User: What is the target?

Reply: It is a DUF971 domain-containing protein from Caldimonas, possibly just one domain of it. Its site combines an exposed strand edge with a neighbouring hydrophobic patch and loop.

User: Here are the sequences, each numbered sequentially rather than by an antibody scheme.

Target: MSDYPTQVVWHQVSGALELAWADGVHVRLDGRRLRLSCRCAGCERMRRSGSEIDAPAAVKVIELHPMGDGAVQIRFSDGHDRGIYPWSYLRDIAVPSGVVA

Starting nanobody: QVQLVESGGGLVQAGGSLRLSCAASGSIGTLNNRGWYRQAPGKQRDFLAVIFSNGMTMYADSVKGRFTISRDNAKNTAYLQMNSLKVEDTAVYYCAAFDISRPITEYWGQGTQVTVSS

How are changes to the nanobody judged?

Reply: Each mutant is compared with the working design, the best so far. Every effect comes from scoring a predicted interface, so structures and outcomes alike are computed, not measured.

User: What do M58F and I100T do?

Reply: Met58 in CDR2 rests on target Val8 and Leu64, and Ile100 in CDR3 on target Gly68. Predicted binding is essentially unchanged. Both replacements keep those partners, suggesting that position 58 has room for a nonpolar ring.

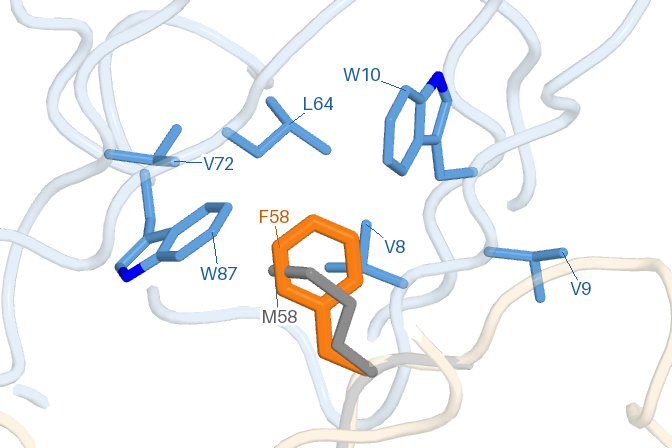
M58F near target Val8 and Leu64, with the old side chain gray, the new orange and target residues blue. These views use one predicted model apiece and draw its polar contacts as dashes; some don't hold up in repeat predictions, and the text doesn't count them.

User: And M56E with Y59W?

Reply: In CDR2, Met56 touches target Pro5 and Trp87, while Tyr59 lies against target Gln7 and pairs its backbone with Val8 and Trp10. The mutant underperforms badly in silico. No reliable binding arrangement emerges; a charge on the hydrophobic patch may be responsible, though the larger ring could contribute.

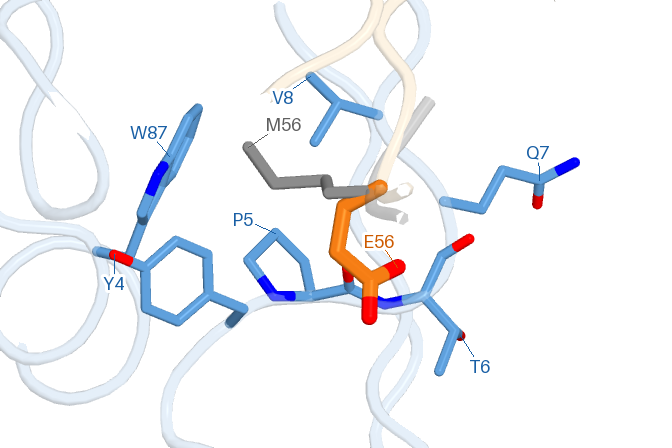
M56E beside target Pro5 and Trp87.

User: What about F52V and Y59L?

Reply: Phe52 in CDR2 meets target Pro66, and Tyr59 meets target Gln7. The calculation shows no real preference. Val52 only grazes the target, but Leu59 keeps the backbone pairing, which may matter more than the ring.

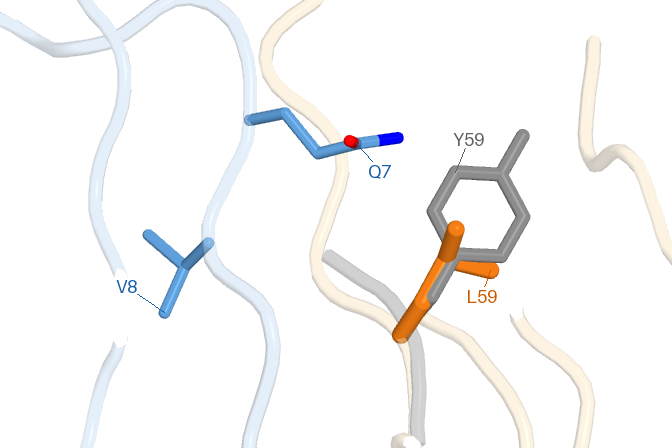
Y59L beside target Gln7 and Val8.

User: How do M58Y and R102S fare?

Reply: Met58 contacts target Val8 and Leu64, while CDR3's Arg102 just brushes target Met67 and Gln73. The calculation strongly disfavors the pair and cannot place the binder with confidence. Since phenylalanine is tolerated at 58, burying a hydroxyl is a plausible cost, but R102S cannot be excluded.

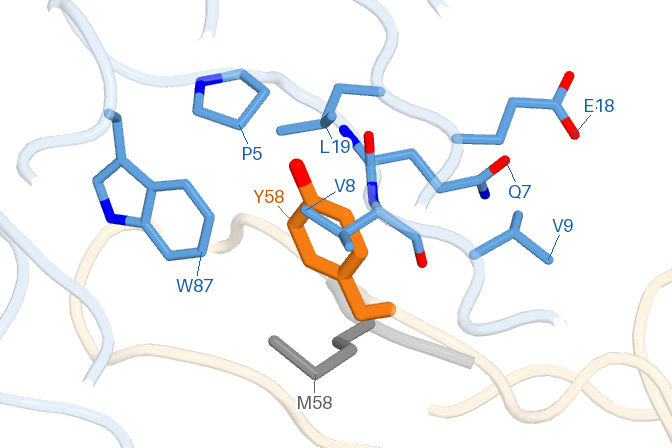
M58Y overlaid on the working design's pose, near target Val8 and Trp87.

User: What happens with I100R, P103G and I104Y?

Reply: Of these CDR3 residues, only Ile100 has a steady partner, target Gly68. Predicted binding is improved, and this becomes the working design. Arg100 covers target Met67 and Gly68, Tyr104 also reaches Met67, and binder Asn33 gains a hydrogen bond to the Gly68 backbone. Broader coverage of this stretch probably helps, though no single change can be credited.

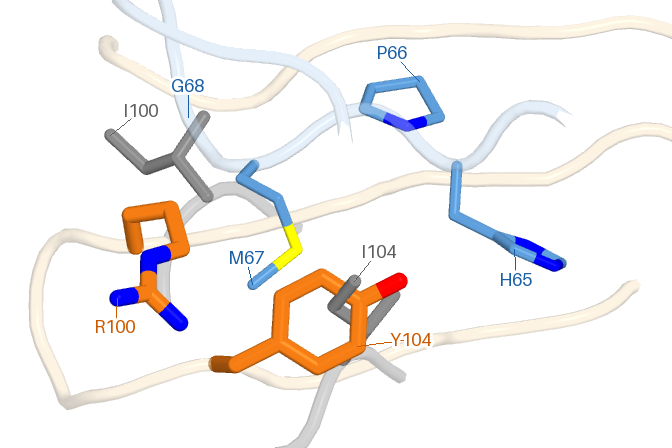
I100R and I104Y around target Met67 and Gly68.

User: And M56V with T57L?

Reply: Met56 sits on target Pro5 and Trp87, and Thr57 pairs its backbone with target Thr6 and Val8. The mutant outperforms the working design in silico and replaces it. Val56 adds target Tyr4, while Leu57 preserves the pairing. Valine's compact, strand-friendly shape may suit this spot, although the two effects are not separated.

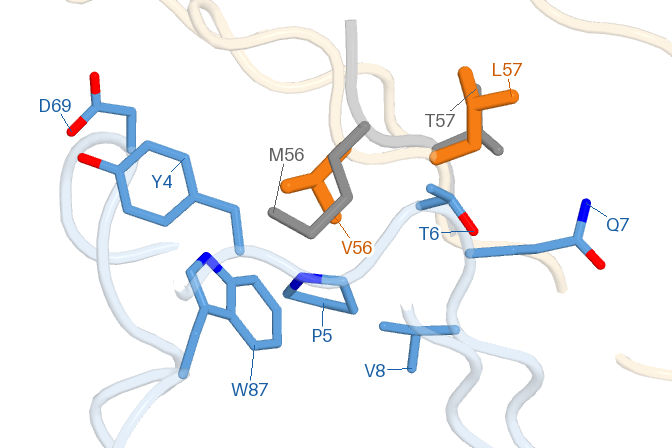
M56V and T57L along target Tyr4 to Val8.

User: What of N33R, M58I and E106S?

Reply: Asn33 in CDR1 touches target Pro66 and bonds to the Gly68 backbone, Met58 meets target Val8 and Leu64, and CDR3's Glu106 bonds to target His65. Predicted binding is reduced. Ile58 keeps its partners and adds target Trp87, but both hydrogen bonds vanish, which may explain the decline.

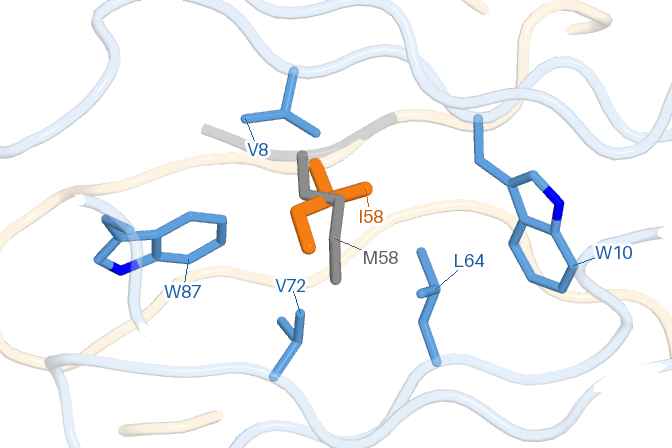
M58I among target Val8, Leu64 and Trp87.

User: How about M58G and F98K?

Reply: Met58 covers target Val8 and Leu64, and CDR3's Phe98 covers target His65 and Pro66. This mutant is heavily disfavored by the calculation. Both replacements make only glancing contact, so lost hydrophobic packing is the likely cause.

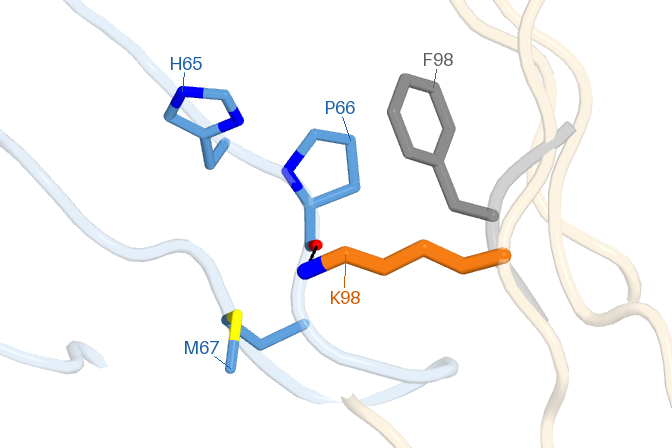
F98K beside target His65 and Pro66.

User: What do F52Y, Y59R and F98Y do?

Reply: Phe52 now touches target Pro66, Asp69 and Trp87; Tyr59 meets target Gln7, and Phe98 target His65 and Pro66. Predicted binding stays about level. Tyr52 gains a hydrogen bond to the target's Ala71 backbone, perhaps offset by losses such as binder Lys64's hold on target Gln7.

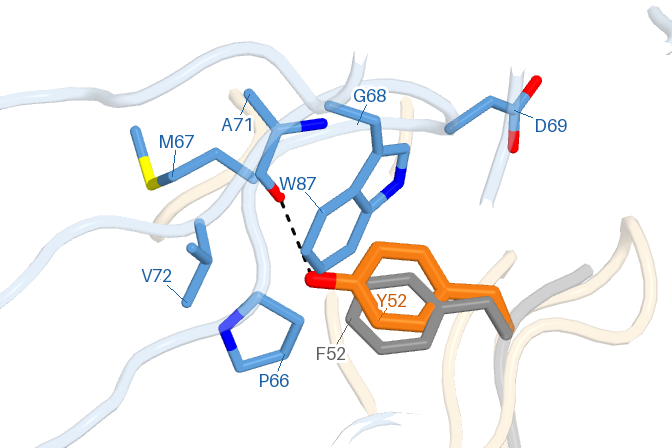
F52Y near target Pro66, Ala71 and Trp87.

User: And F52W with L57Y?

Reply: Phe52 lies against target Pro66, Asp69 and Trp87, and Leu57 pairs with target Thr6 and Val8. Predicted binding is sharply reduced. Trp52 still finds contacts, but Tyr57 trades the strand pairing for a bond to target Thr6's backbone. Either bulky ring might be disturbing the strand.

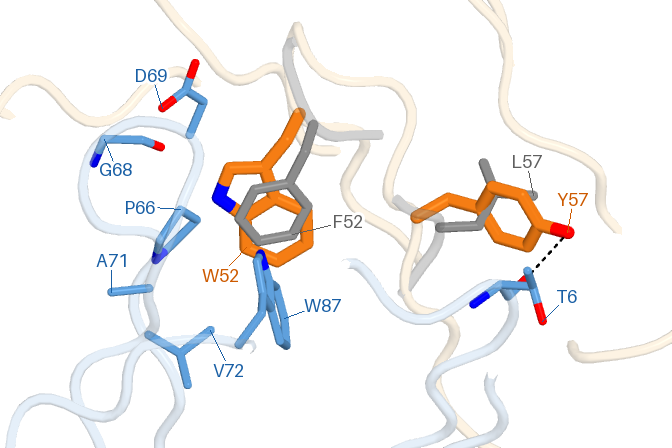
F52W and L57Y with target Thr6, Pro66 and Trp87.

User: What about L57K and Y59F?

Reply: Both old residues pair with the target strand, Leu57 at Thr6 and Val8, Tyr59 at Val8 and Trp10. The mutant underperforms in silico. Phe59 keeps its contacts, but Lys57 loses target Thr6, and framework residues Asp61 and Lys64 lose packing, suggesting a looser fit along the strand.

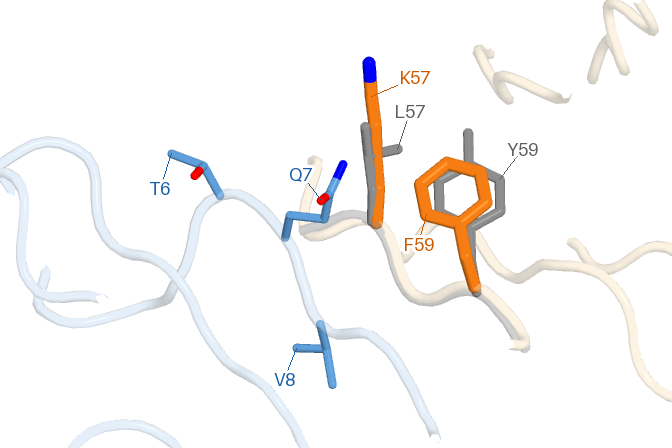
L57K and Y59F along target Thr6, Gln7 and Val8.

User: How do Y59S, F98T and Y104F fare?

Reply: Tyr59 touches target Gln7, Phe98 meets target His65 and Pro66, and Tyr104 now bonds to that histidine. The calculation rates the mutant about equal. Ser59 retains the backbone pairing, Thr98 bonds to target Gly68, and Phe104 covers target Met67 and Gly68, possibly compensating for lost contacts.

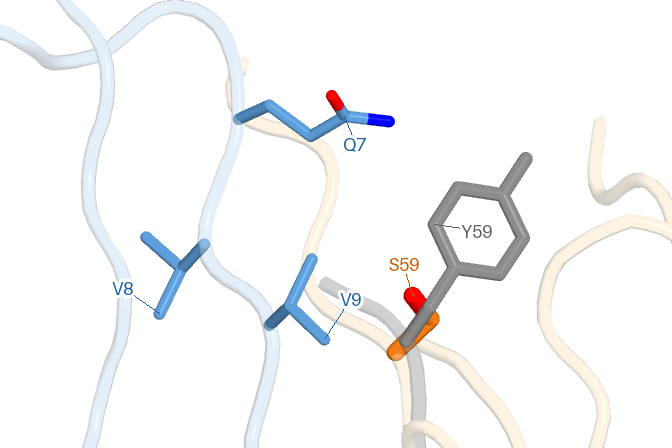
Y59S beside target Gln7, Val8 and Val9.

User: And N54L with L57S?

Reply: Asn54 in CDR2 touches target Tyr4 and bonds to the Asp69 backbone; Leu57 pairs with target Thr6 and Val8. Predicted binding hardly moves. Leu54 keeps both neighbours without the hydrogen bond, and Ser57 keeps the pairing, so position 57 seems to work mainly through its backbone.

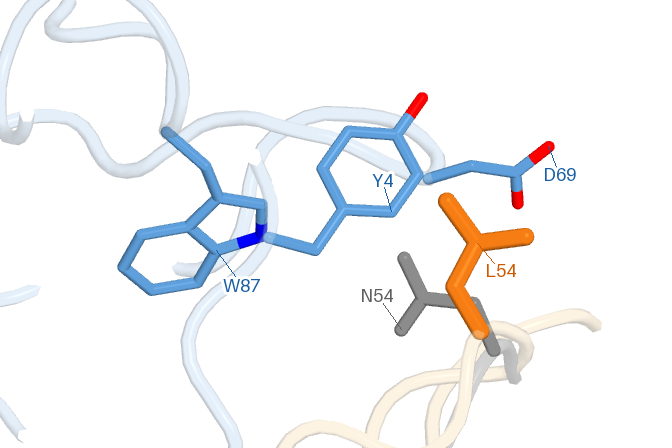
N54L near target Tyr4 and Asp69.

User: What comes of N33S and V56I?

Reply: Asn33 contacts target Pro66 and Gly68, and Val56 target Tyr4, Pro5 and Trp87. The mutant performs similarly in silico. Ile56 fills the same patch, while Ser33 gives up the bond to target Gly68, which therefore looks dispensable.

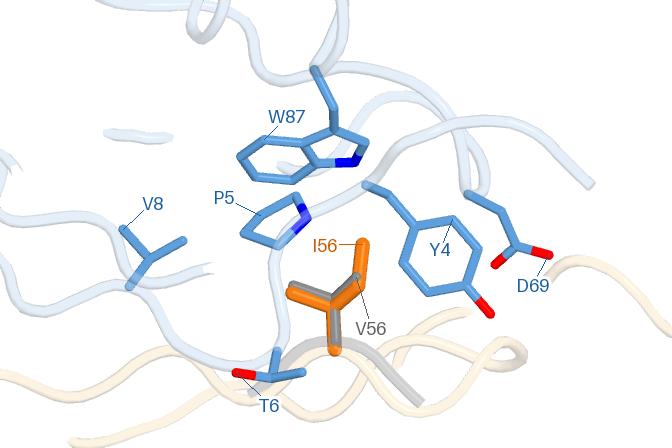
V56I among target Tyr4, Pro5 and Trp87.

User: What about L31I and F52M?

Reply: CDR1's Leu31 skims target Asp69, while Phe52 rests on target Pro66, Asp69 and Trp87. Predicted binding is about the same. Ile31 has no stable partner, and Met52 keeps the ring's contacts, suggesting that aromaticity is optional here.

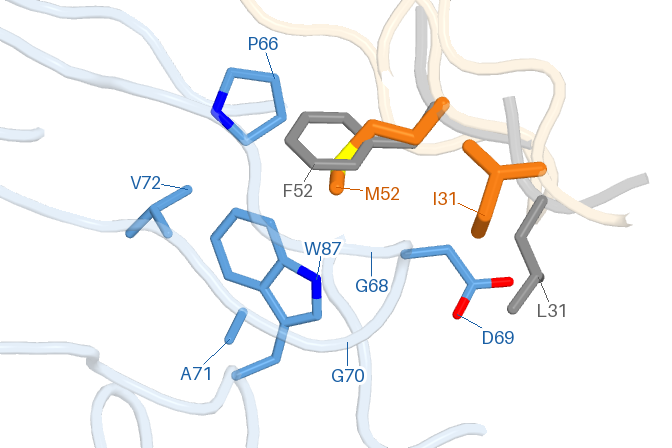
F52M and L31I near target Pro66, Asp69 and Trp87.

User: And F52I with Y104S?

Reply: Phe52 has those same partners, and Tyr104 bonds to target His65. The pair is neither favored nor disfavored by the calculation. Ile52 loses target Trp87 and Ser104 only brushes target Met67, so the contacts do not explain this tolerance.

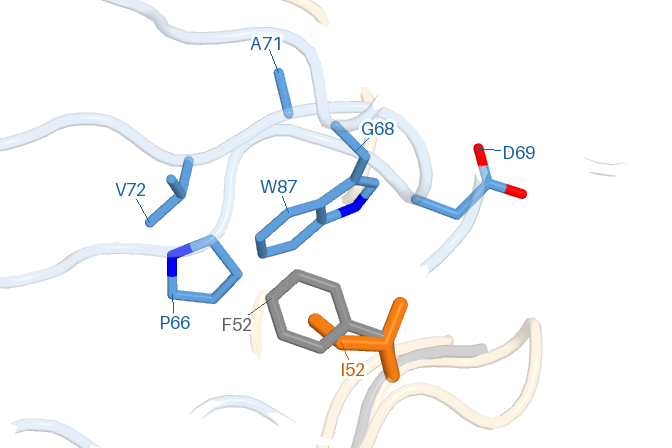
F52I near target Pro66, Asp69 and Trp87.

User: What do R34M and F52Y do?

Reply: Arg34 in CDR1 has no consistent target contact, while Phe52 meets target Pro66, Asp69 and Trp87. The calculation favors this mutant, making it the working design. Tyr52 keeps those partners, adds target Gly68 and bonds to the Ala71 backbone. Its hydroxyl plausibly helps, but the earlier F52Y mutant shows no gain, so Met34 may contribute despite lacking a steady contact.

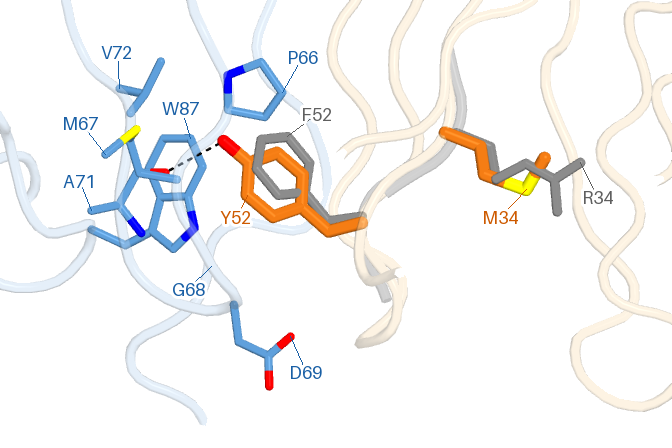
F52Y and R34M with target Pro66, Gly68 and Ala71.

User: How about L57Y and F98Y?

Reply: Leu57 pairs with target Thr6 and Val8, and Phe98 rests on target Pro66. The mutant underperforms by a wide margin in silico. Tyr98 scarcely reaches that proline, and Tyr57 again loses the strand pairing, making L57Y the likelier cause.

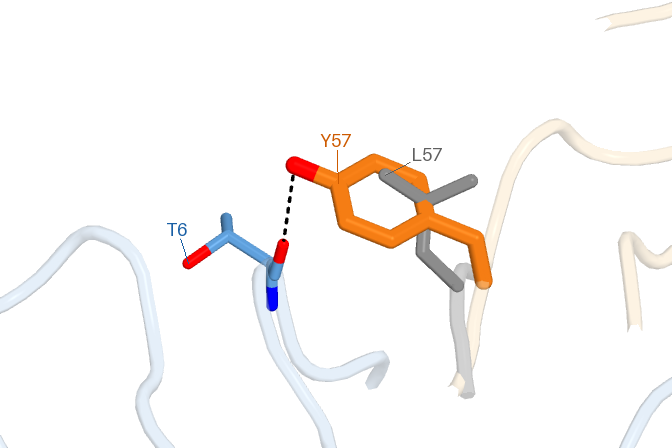
L57Y beside target Thr6.

User: Which design comes out best overall?

Reply: It carries R34M, F52Y, M56V, T57L, I100R, P103G and I104Y, and its predicted binding is greatly improved over the start, with a confidently modelled interface.

Final nanobody: QVQLVESGGGLVQAGGSLRLSCAASGSIGTLNNMGWYRQAPGKQRDFLAVIYSNGVLMYADSVKGRFTISRDNAKNTAYLQMNSLKVEDTAVYYCAAFDRSRGYTEYWGQGTQVTVSS

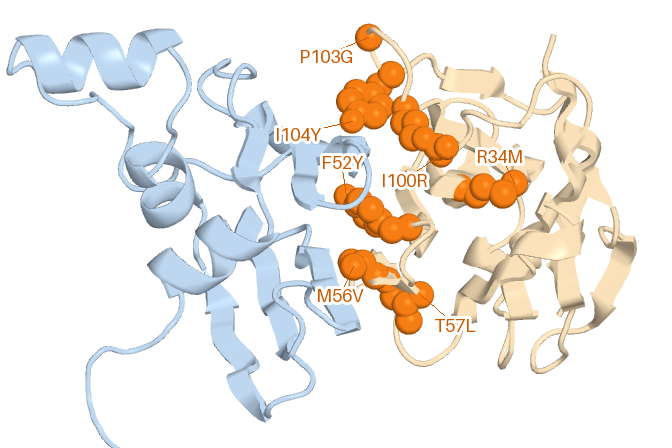
The final complex, with the target pale blue, the binder pale orange and side chains that differ from the start as orange spheres.

User: What does this target want from a binder?

Reply: The predictions favor backbone pairing from binder positions 57, 59 and 61 to target Thr6, Val8 and Trp10. Leucine or serine serves at 57, and 59 accepts varied side chains. Alongside, they favor hydrophobic residues: valine or isoleucine at 56 against target Tyr4, Pro5 and Trp87, and methionine or phenylalanine at 58 against target Val8 and Leu64.

Binder position 52 tolerates several nonpolar residues near target Pro66, with tyrosine adding a hydrogen bond. CDR3 coverage of target His65 to Gly68 also appears useful.

The changes to avoid, each inferred from mutants with several changes, are tyrosine or lysine at 57, glutamate at 56, glycine or tyrosine at 58, and possibly lysine at 98.